Single-residue swaps in a minibinder against a Uma2 family endonuclease

The target is a Uma2 family endonuclease from Jiangellaceae, possibly a single domain of it.

Target sequence: MVVVDMPAVELPASSRWWTFDDLLALPESDWRFEIVDGGLLMTPGPGLWHESVSDILRRRLWDALPSGLRILGPVTVDMDPTYLIPDLMVLPHDVVRRGGAKAMAADALIVIEIVSPASASVDRILKPAKYAEAGIPHFWRVEFQPELSLTAYALPEGTSSYTELGTWTAGQTAPIRAPFEVDIDVSELAPDR

Starting binder: MKIYIFGLDDDDDPDEPNIYIPNVSLDELIEILEAEGLVKLEKNMSKSEKAKKIIEAIEKVLQ

Modelled complex:
């Protein structure tokens, strides 16, 4: 970690928080912009392998979703003062039908992060901690470098930390049973197939 | 103001860092960057135009 100190200006006494409106004002960019505890987080934009894994997983889940659920992403999850953008989210169809620019944490049933090598600590540690604190019941992490894997987590009732349900790699099938039932053949998620 | 740069190690092919700018709003970041001579903003700029200039200035600091 490198720290750049810019001490030329005393900080004003005003608000010190990025807001969702501030995110909306940012230009189109190769960076992904998120807010963590009111601060700006900039991470590298996804590559083609990341996008490929995301598309494959979206299609697999779309085919398996109960009629009352939808999968979409990327879309901002509001956990004020934190605003994160999971790669995929499963949420009720009624919430999607209402529209809007972001989802509330209470609407999300599953949030899914597809780990890019450049932001691995963000996807493995930072984001899961925020999702759990916000009460999101399921979190999945998909990694594709160096090896393909899916790890599923659930938030035990009355807690603020995820419990790992399992990790599955290529050649294995992830037997998901909540919030709905689906068997995910992990080999099918491969970005180069 | 401190800018945190991380995520450059532990990888197979790292290209770009993650950047975290804590405890500063967009307006405050504008003031700091102007004071450092990294951006010059005009009073009639839209919020979007200001934000574009700020991102360019941050990228320049990172080299």
């Amino acid at each position: 970690m490198v720290v750049v100190d810019m001490p030329a200006v005393e900080l004003p006494a005003s608000s010190r928080w990025w807001t969702f409106d501030d995110l909306l004002a940012l230009p189109e960019s190769d960076w992904r912009f998120e807010i963590v505890d009111g601060g700006l987080l900039m991470t590298p934009g996804p590559g083609l392998w990341h996008e490929s894994v995301s598309d494959i997983l979206r299609r697999r889940l779309w085919d398996a979703l109960p009629s009352g659920l939808r999968i979409l992403g990327p879309v901002t999850v509001d956990m004020d003062p934190t605003y994160l953008i999971p790669d995929l989210m499963v949420l009720p169809h009624d919430v999607v039908r209402r529209g809007g620019a972001k989802a509330m944490a209470a609407d999300a049933l599953i949030v899914i992060e597809i780990v890019s090598p450049a932001s691995a600590s963000v996807d493995r540690i930072l984001k899961p901690a925020k999702y759990a604190e916000a009460g999101i019941p399921h979190f999945w992490r998909v990694e594709f470098q160096p090896e393909l894997s899916l790890t599923a987590y659930a938030l035990p009732e009355g807690t603020s930390s995820y419990t790992e349900l399992g990790t599955w790699t290529a050649g294995q099938t992830a037997p998901i049973r909540a919030p709905f039932e689906v068997d995910i053949d992990v080999s099918e998620l491969a970005p180069d197939r | 103001m401190k800018i945190y740069i991380f995520g450059l190690d532990d990888d197979d092919d790292p290209d770009e860092p993650n950047i975290y700018i804590p405890n500063v709003s967009l307006d405050e970041l504008i003031e700091i960057l102007e004071a450092e001579g990294l951006v010059k903003l005009e009073k009639n700029m839209s919020k979007s135009e200001k934000a574009k200039k700020i991102i360019e200035a941050i990228e320049k600091v990172l080299q």

All structures and binding effects here are computed, not measured, and may be mistaken.

1. K47->D reverses a charge in the binder's second helix, where the lysine forms a salt bridge with target D22 and rests on target A25. Computed binding is essentially unchanged, and the starting design remains the parent. The variant has no reliable pose, so its contacts are unknown. Aspartate cannot pair with D22, which tentatively suggests that the salt bridge contributes little.

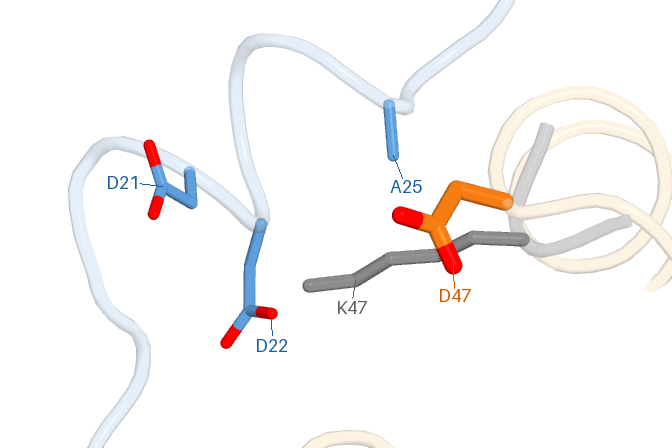
K47->D laid onto the parent's pose near target D21, D22 and A25, with the old side chain gray, the new one orange and target residues blue. In every panel, a dashed line is a polar contact in that particular model; only those that persist from model to model count as bonds in the text.

2. P17->V alters the loop before the binder's second strand, where the proline lies against target W31. The variant is predicted to bind far better and becomes the parent. Valine only grazes target W31 and P44, while binder L38 gains contact with target M6 and binder E16 leaves target P44. These contacts do not explain so large a gain. Removing proline's rigid ring may let the adjoining strand settle more easily against the target.

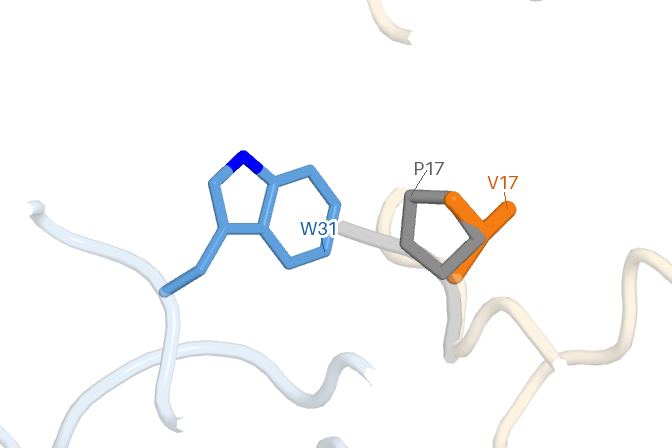
P17->V beside target W31.

3. E59->A shortens a side chain in the second helix that hydrogen-bonds to target W31 and leans against it. Computed binding goes down sharply, and the swap is dropped. The model cannot place this variant with confidence. Alanine has neither the reach nor the carboxylate to accept a hydrogen bond from the tryptophan ring, a likely cause of the loss.

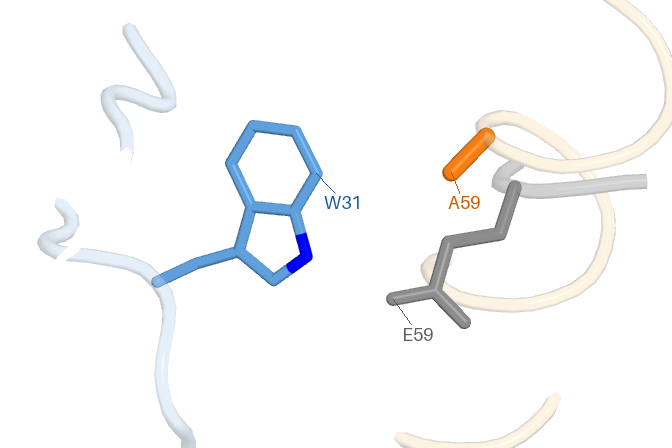
E59->A beside target W31.

4. I3->W enlarges a residue in the binder's first strand whose backbone hydrogen-bonds to that of target V4. The variant is expected to be a much weaker binder, so I3 stays. No dependable pose emerges. Tryptophan could make the same backbone bond, but it is bulkier and lacks isoleucine's strand-favoring branch, so it may disturb the pairing.

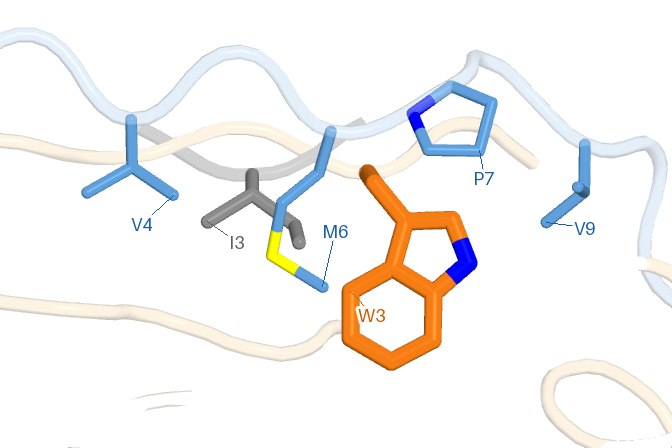
I3->W with target V4, M6, P7 and V9.

5. Y20->W replaces a tyrosine in the second strand that hydrogen-bonds to the backbone of target V36 and nestles against target V36, G39, L40 and L41. In the prediction it scores far below the parent and is discarded. Its placement is uncertain. The site probably depends on tyrosine's particular shape and hydroxyl, which a larger double ring cannot reproduce.

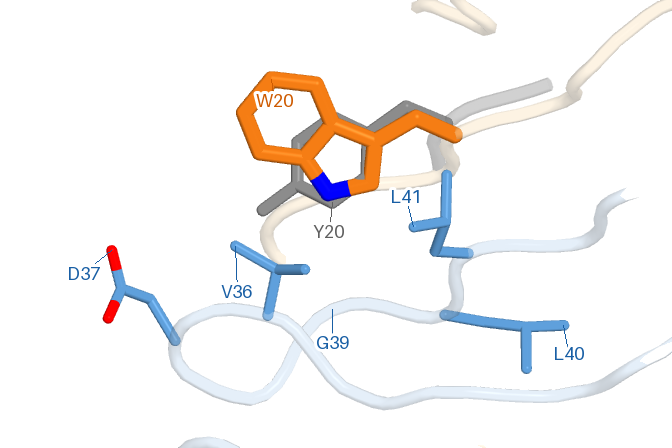
Y20->W among target V36, D37, G39, L40 and L41.

6. E36->D trims a methylene from a residue in the binder's first helix that touches target P7. This variant is predicted to bind worse, and the parent is retained. Aspartate makes no lasting target contact. Binder M1 loses its backbone bond and side-chain contact with target M6, and binder K2 leaves target V3, although binder Y4 and I21 gain contacts with target V4 and L40, respectively. Since the charge is unchanged, glutamate's length may help hold the target's N-terminal segment in place.

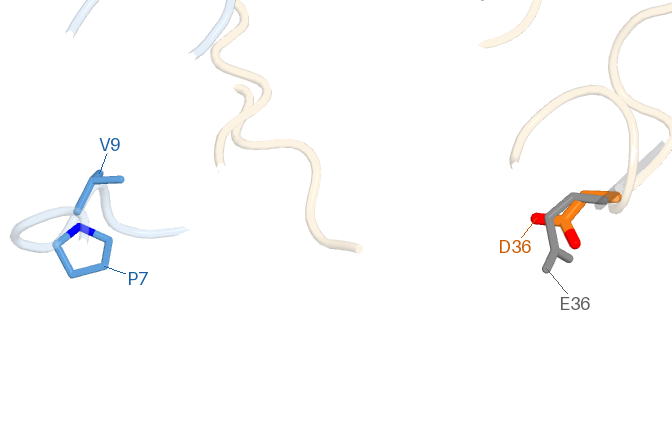
E36->D near target P7 and V9.

7. Y20->T puts a small polar residue in place of the tyrosine that bonds to target V36 and contacts target G39, L40 and L41. Computed binding falls steeply, and Y20 is kept. The prediction settles on no trustworthy arrangement. Threonine has a hydroxyl and suits strands, but is probably too short to fill the site or reach V36. Together with the tryptophan result, this points to a specific fit for tyrosine.

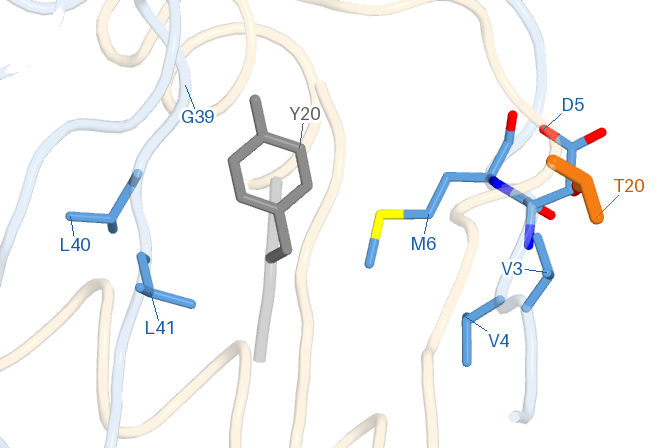
Y20->T laid onto the parent's pose, with target V3, V4, D5, M6, G39, L40 and L41.

8. I55->W adds bulk in the second helix, where isoleucine sits against a hydrophobic patch formed by target L26, P27, F33 and M42. A much weaker binder is expected, and the swap is not adopted. The modelled complex is too uncertain to yield contacts. Tryptophan is also hydrophobic, so the likely problem is too little room for its ring.

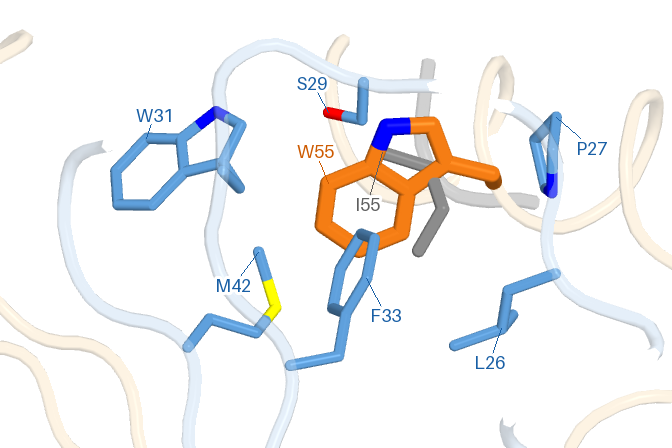
I55->W with target L26, P27, S29, W31, F33 and M42.

9. N18->I makes a second-strand residue nonpolar; the asparagine touches target T43 and hydrogen-bonds to the backbone of target A118. The variant is predicted to bind much worse and is set aside. It has no well-defined pose. An isoleucine side chain cannot hydrogen-bond, so it may leave the A118 backbone without a partner.

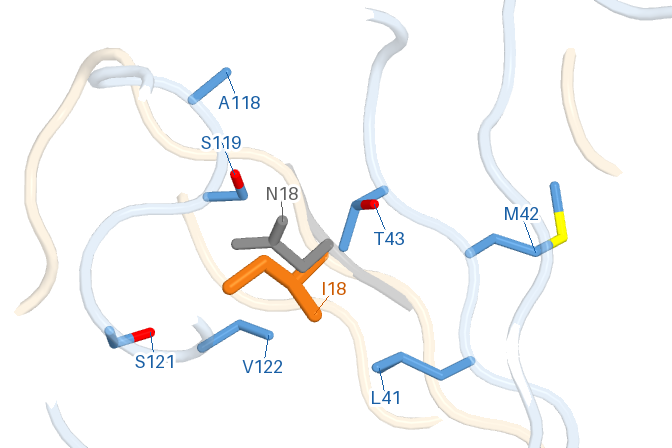
N18->I with target L41, M42, T43, A118, S119, S121 and V122.

10. S48->D introduces a charge in the second helix, at a serine that hydrogen-bonds to the backbone of target A25. Predicted binding drops far below the parent's, so serine stays. Where the variant sits is unresolved. Serine's hydroxyl can donate a hydrogen bond to a backbone carbonyl, whereas a charged aspartate cannot and might be repelled.

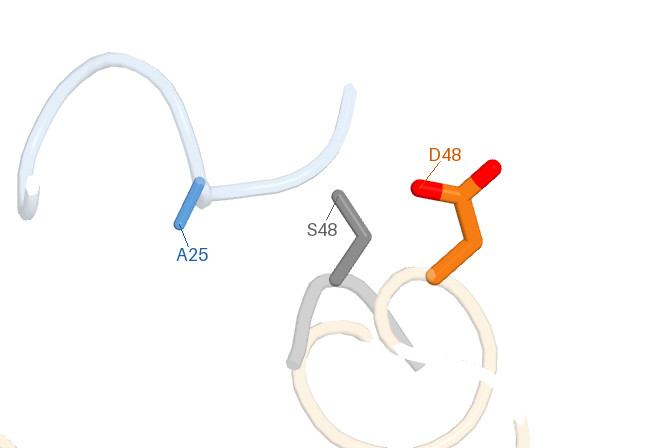
S48->D beside target A25.

11. I58->L moves the branch point of a second-helix side chain that contacts target M42. The variant scores about level with the parent in the prediction and is not carried forward. Leucine only brushes M42, which suggests that close contact here is not critical.

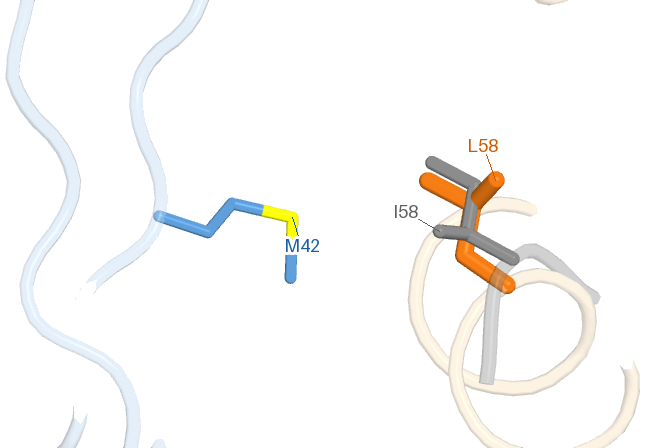
I58->L beside target M42.

12. A51->G removes a methyl group in the second helix that presses on target L26. Computed binding goes up greatly, and this variant becomes the parent. Glycine makes only faint contact with target P27. Binder K47 loses its salt bridge with target D22, and binder I55 loses contact with target L26 and M42. These losses do not account for the gain, and glycine usually destabilizes helices. One possibility is that even a methyl group crowds this part of the target.

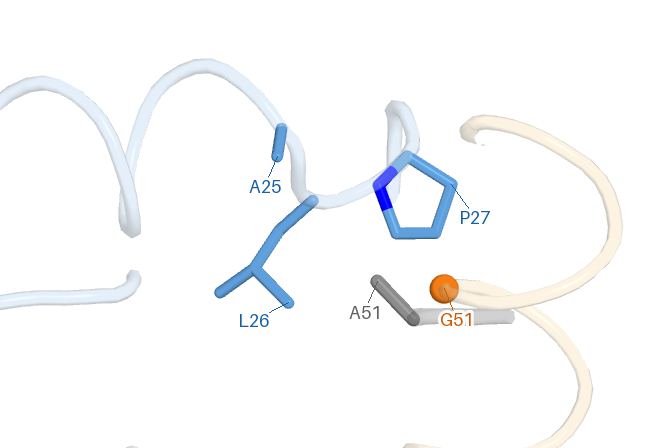
A51->G with target A25, L26 and P27.

13. E28->W places an aromatic ring in the first helix, where glutamate touches target L11. The variant is expected to be a weaker binder, and E28 is retained. Tryptophan contacts target L11 and P12, and binder I55 regains target M42, but binder I32 and E36 both lose target M6. The ring may gain its local contact at the expense of the helix's fit farther along.

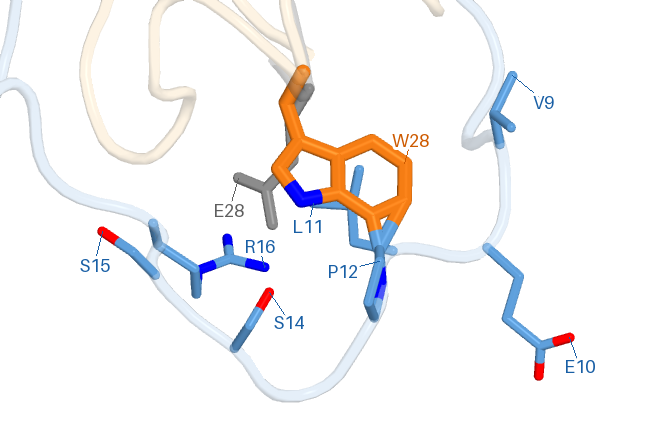
E28->W with target V9, E10, L11, P12, S14, S15 and R16.

14. G51->V puts a branched side chain on the second-helix glycine that lies lightly against target P27. The variant is predicted to bind far worse, and glycine is kept. No convincing pose is found. Glycine outranks both alanine and valine here, consistent with a gap that has little room for any side chain.

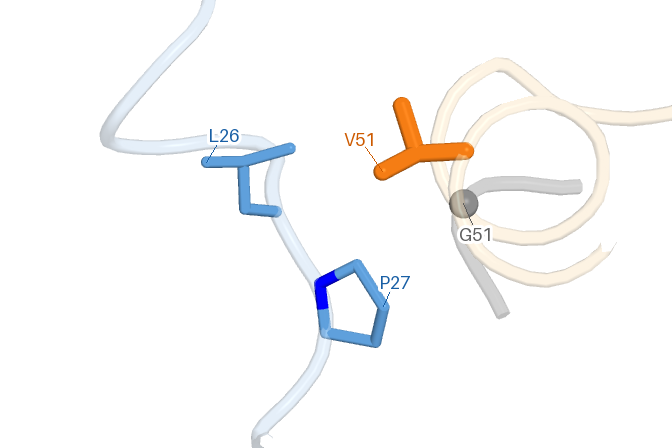
G51->V with target L26 and P27.

15. L26->F enlarges a residue in the binder's first helix that contacts target W18 and D22. Computed binding goes up, and the swap is adopted. Phenylalanine keeps the same partners. Binder K47 regains its salt bridge with target D22 and binder I55 returns to target L26, while binder L38 leaves target M6 and binder E59 keeps its hydrogen bond to target W31 but no longer leans on it. The flat ring may fit against W18 better than leucine does.

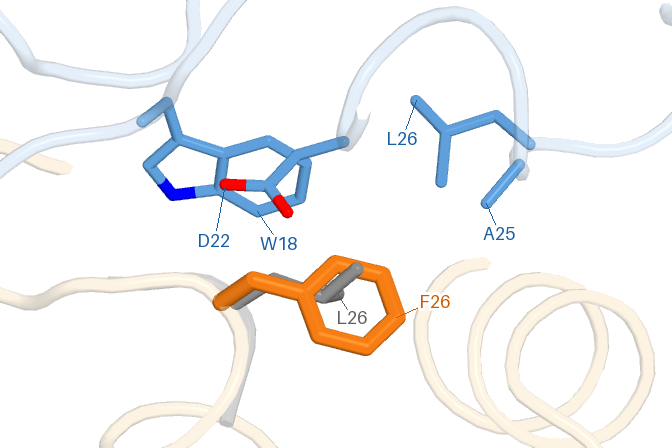
Binder L26->F with target W18, D22, A25 and L26.

The best design carries P17->V, A51->G and L26->F. It is predicted to bind far better than the starting design, and its interface is modelled with confidence.

Final binder: MKIYIFGLDDDDDPDEVNIYIPNVSFDELIEILEAEGLVKLEKNMSKSEKGKKIIEAIEKVLQ

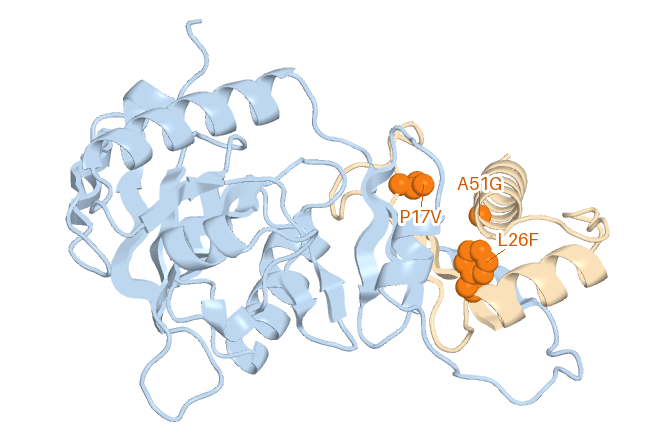
The final complex, with the target pale blue, the binder pale orange and the side chains that differ from the start as orange spheres.

The predictions favor a binder that pairs backbone to backbone with two target strands: binder M1, I3 and I5 with target M6, V4 and V2, and binder I19 and I21 with target M42 and L40. Around this pairing, they favor hydrogen-bonding side chains at binder N18, Y20 and E59, directed at target A118, V36 and W31, along with serine at 48 and the longer glutamate at 36. Nonpolar surfaces appear best served by isoleucine at binder position 55, against target L26, P27, F33 and M42, and phenylalanine at 26, against target W18. Glycine is preferred at 51 and valine over proline at 17, while 58 accepts isoleucine or leucine and the charge at 47 seems, less certainly, to matter little. The predictions argue against tryptophan at 3, 20, 28 or 55, added bulk at 51, and swaps that remove the hydrogen bonds made at 18, 20, 48 or 59.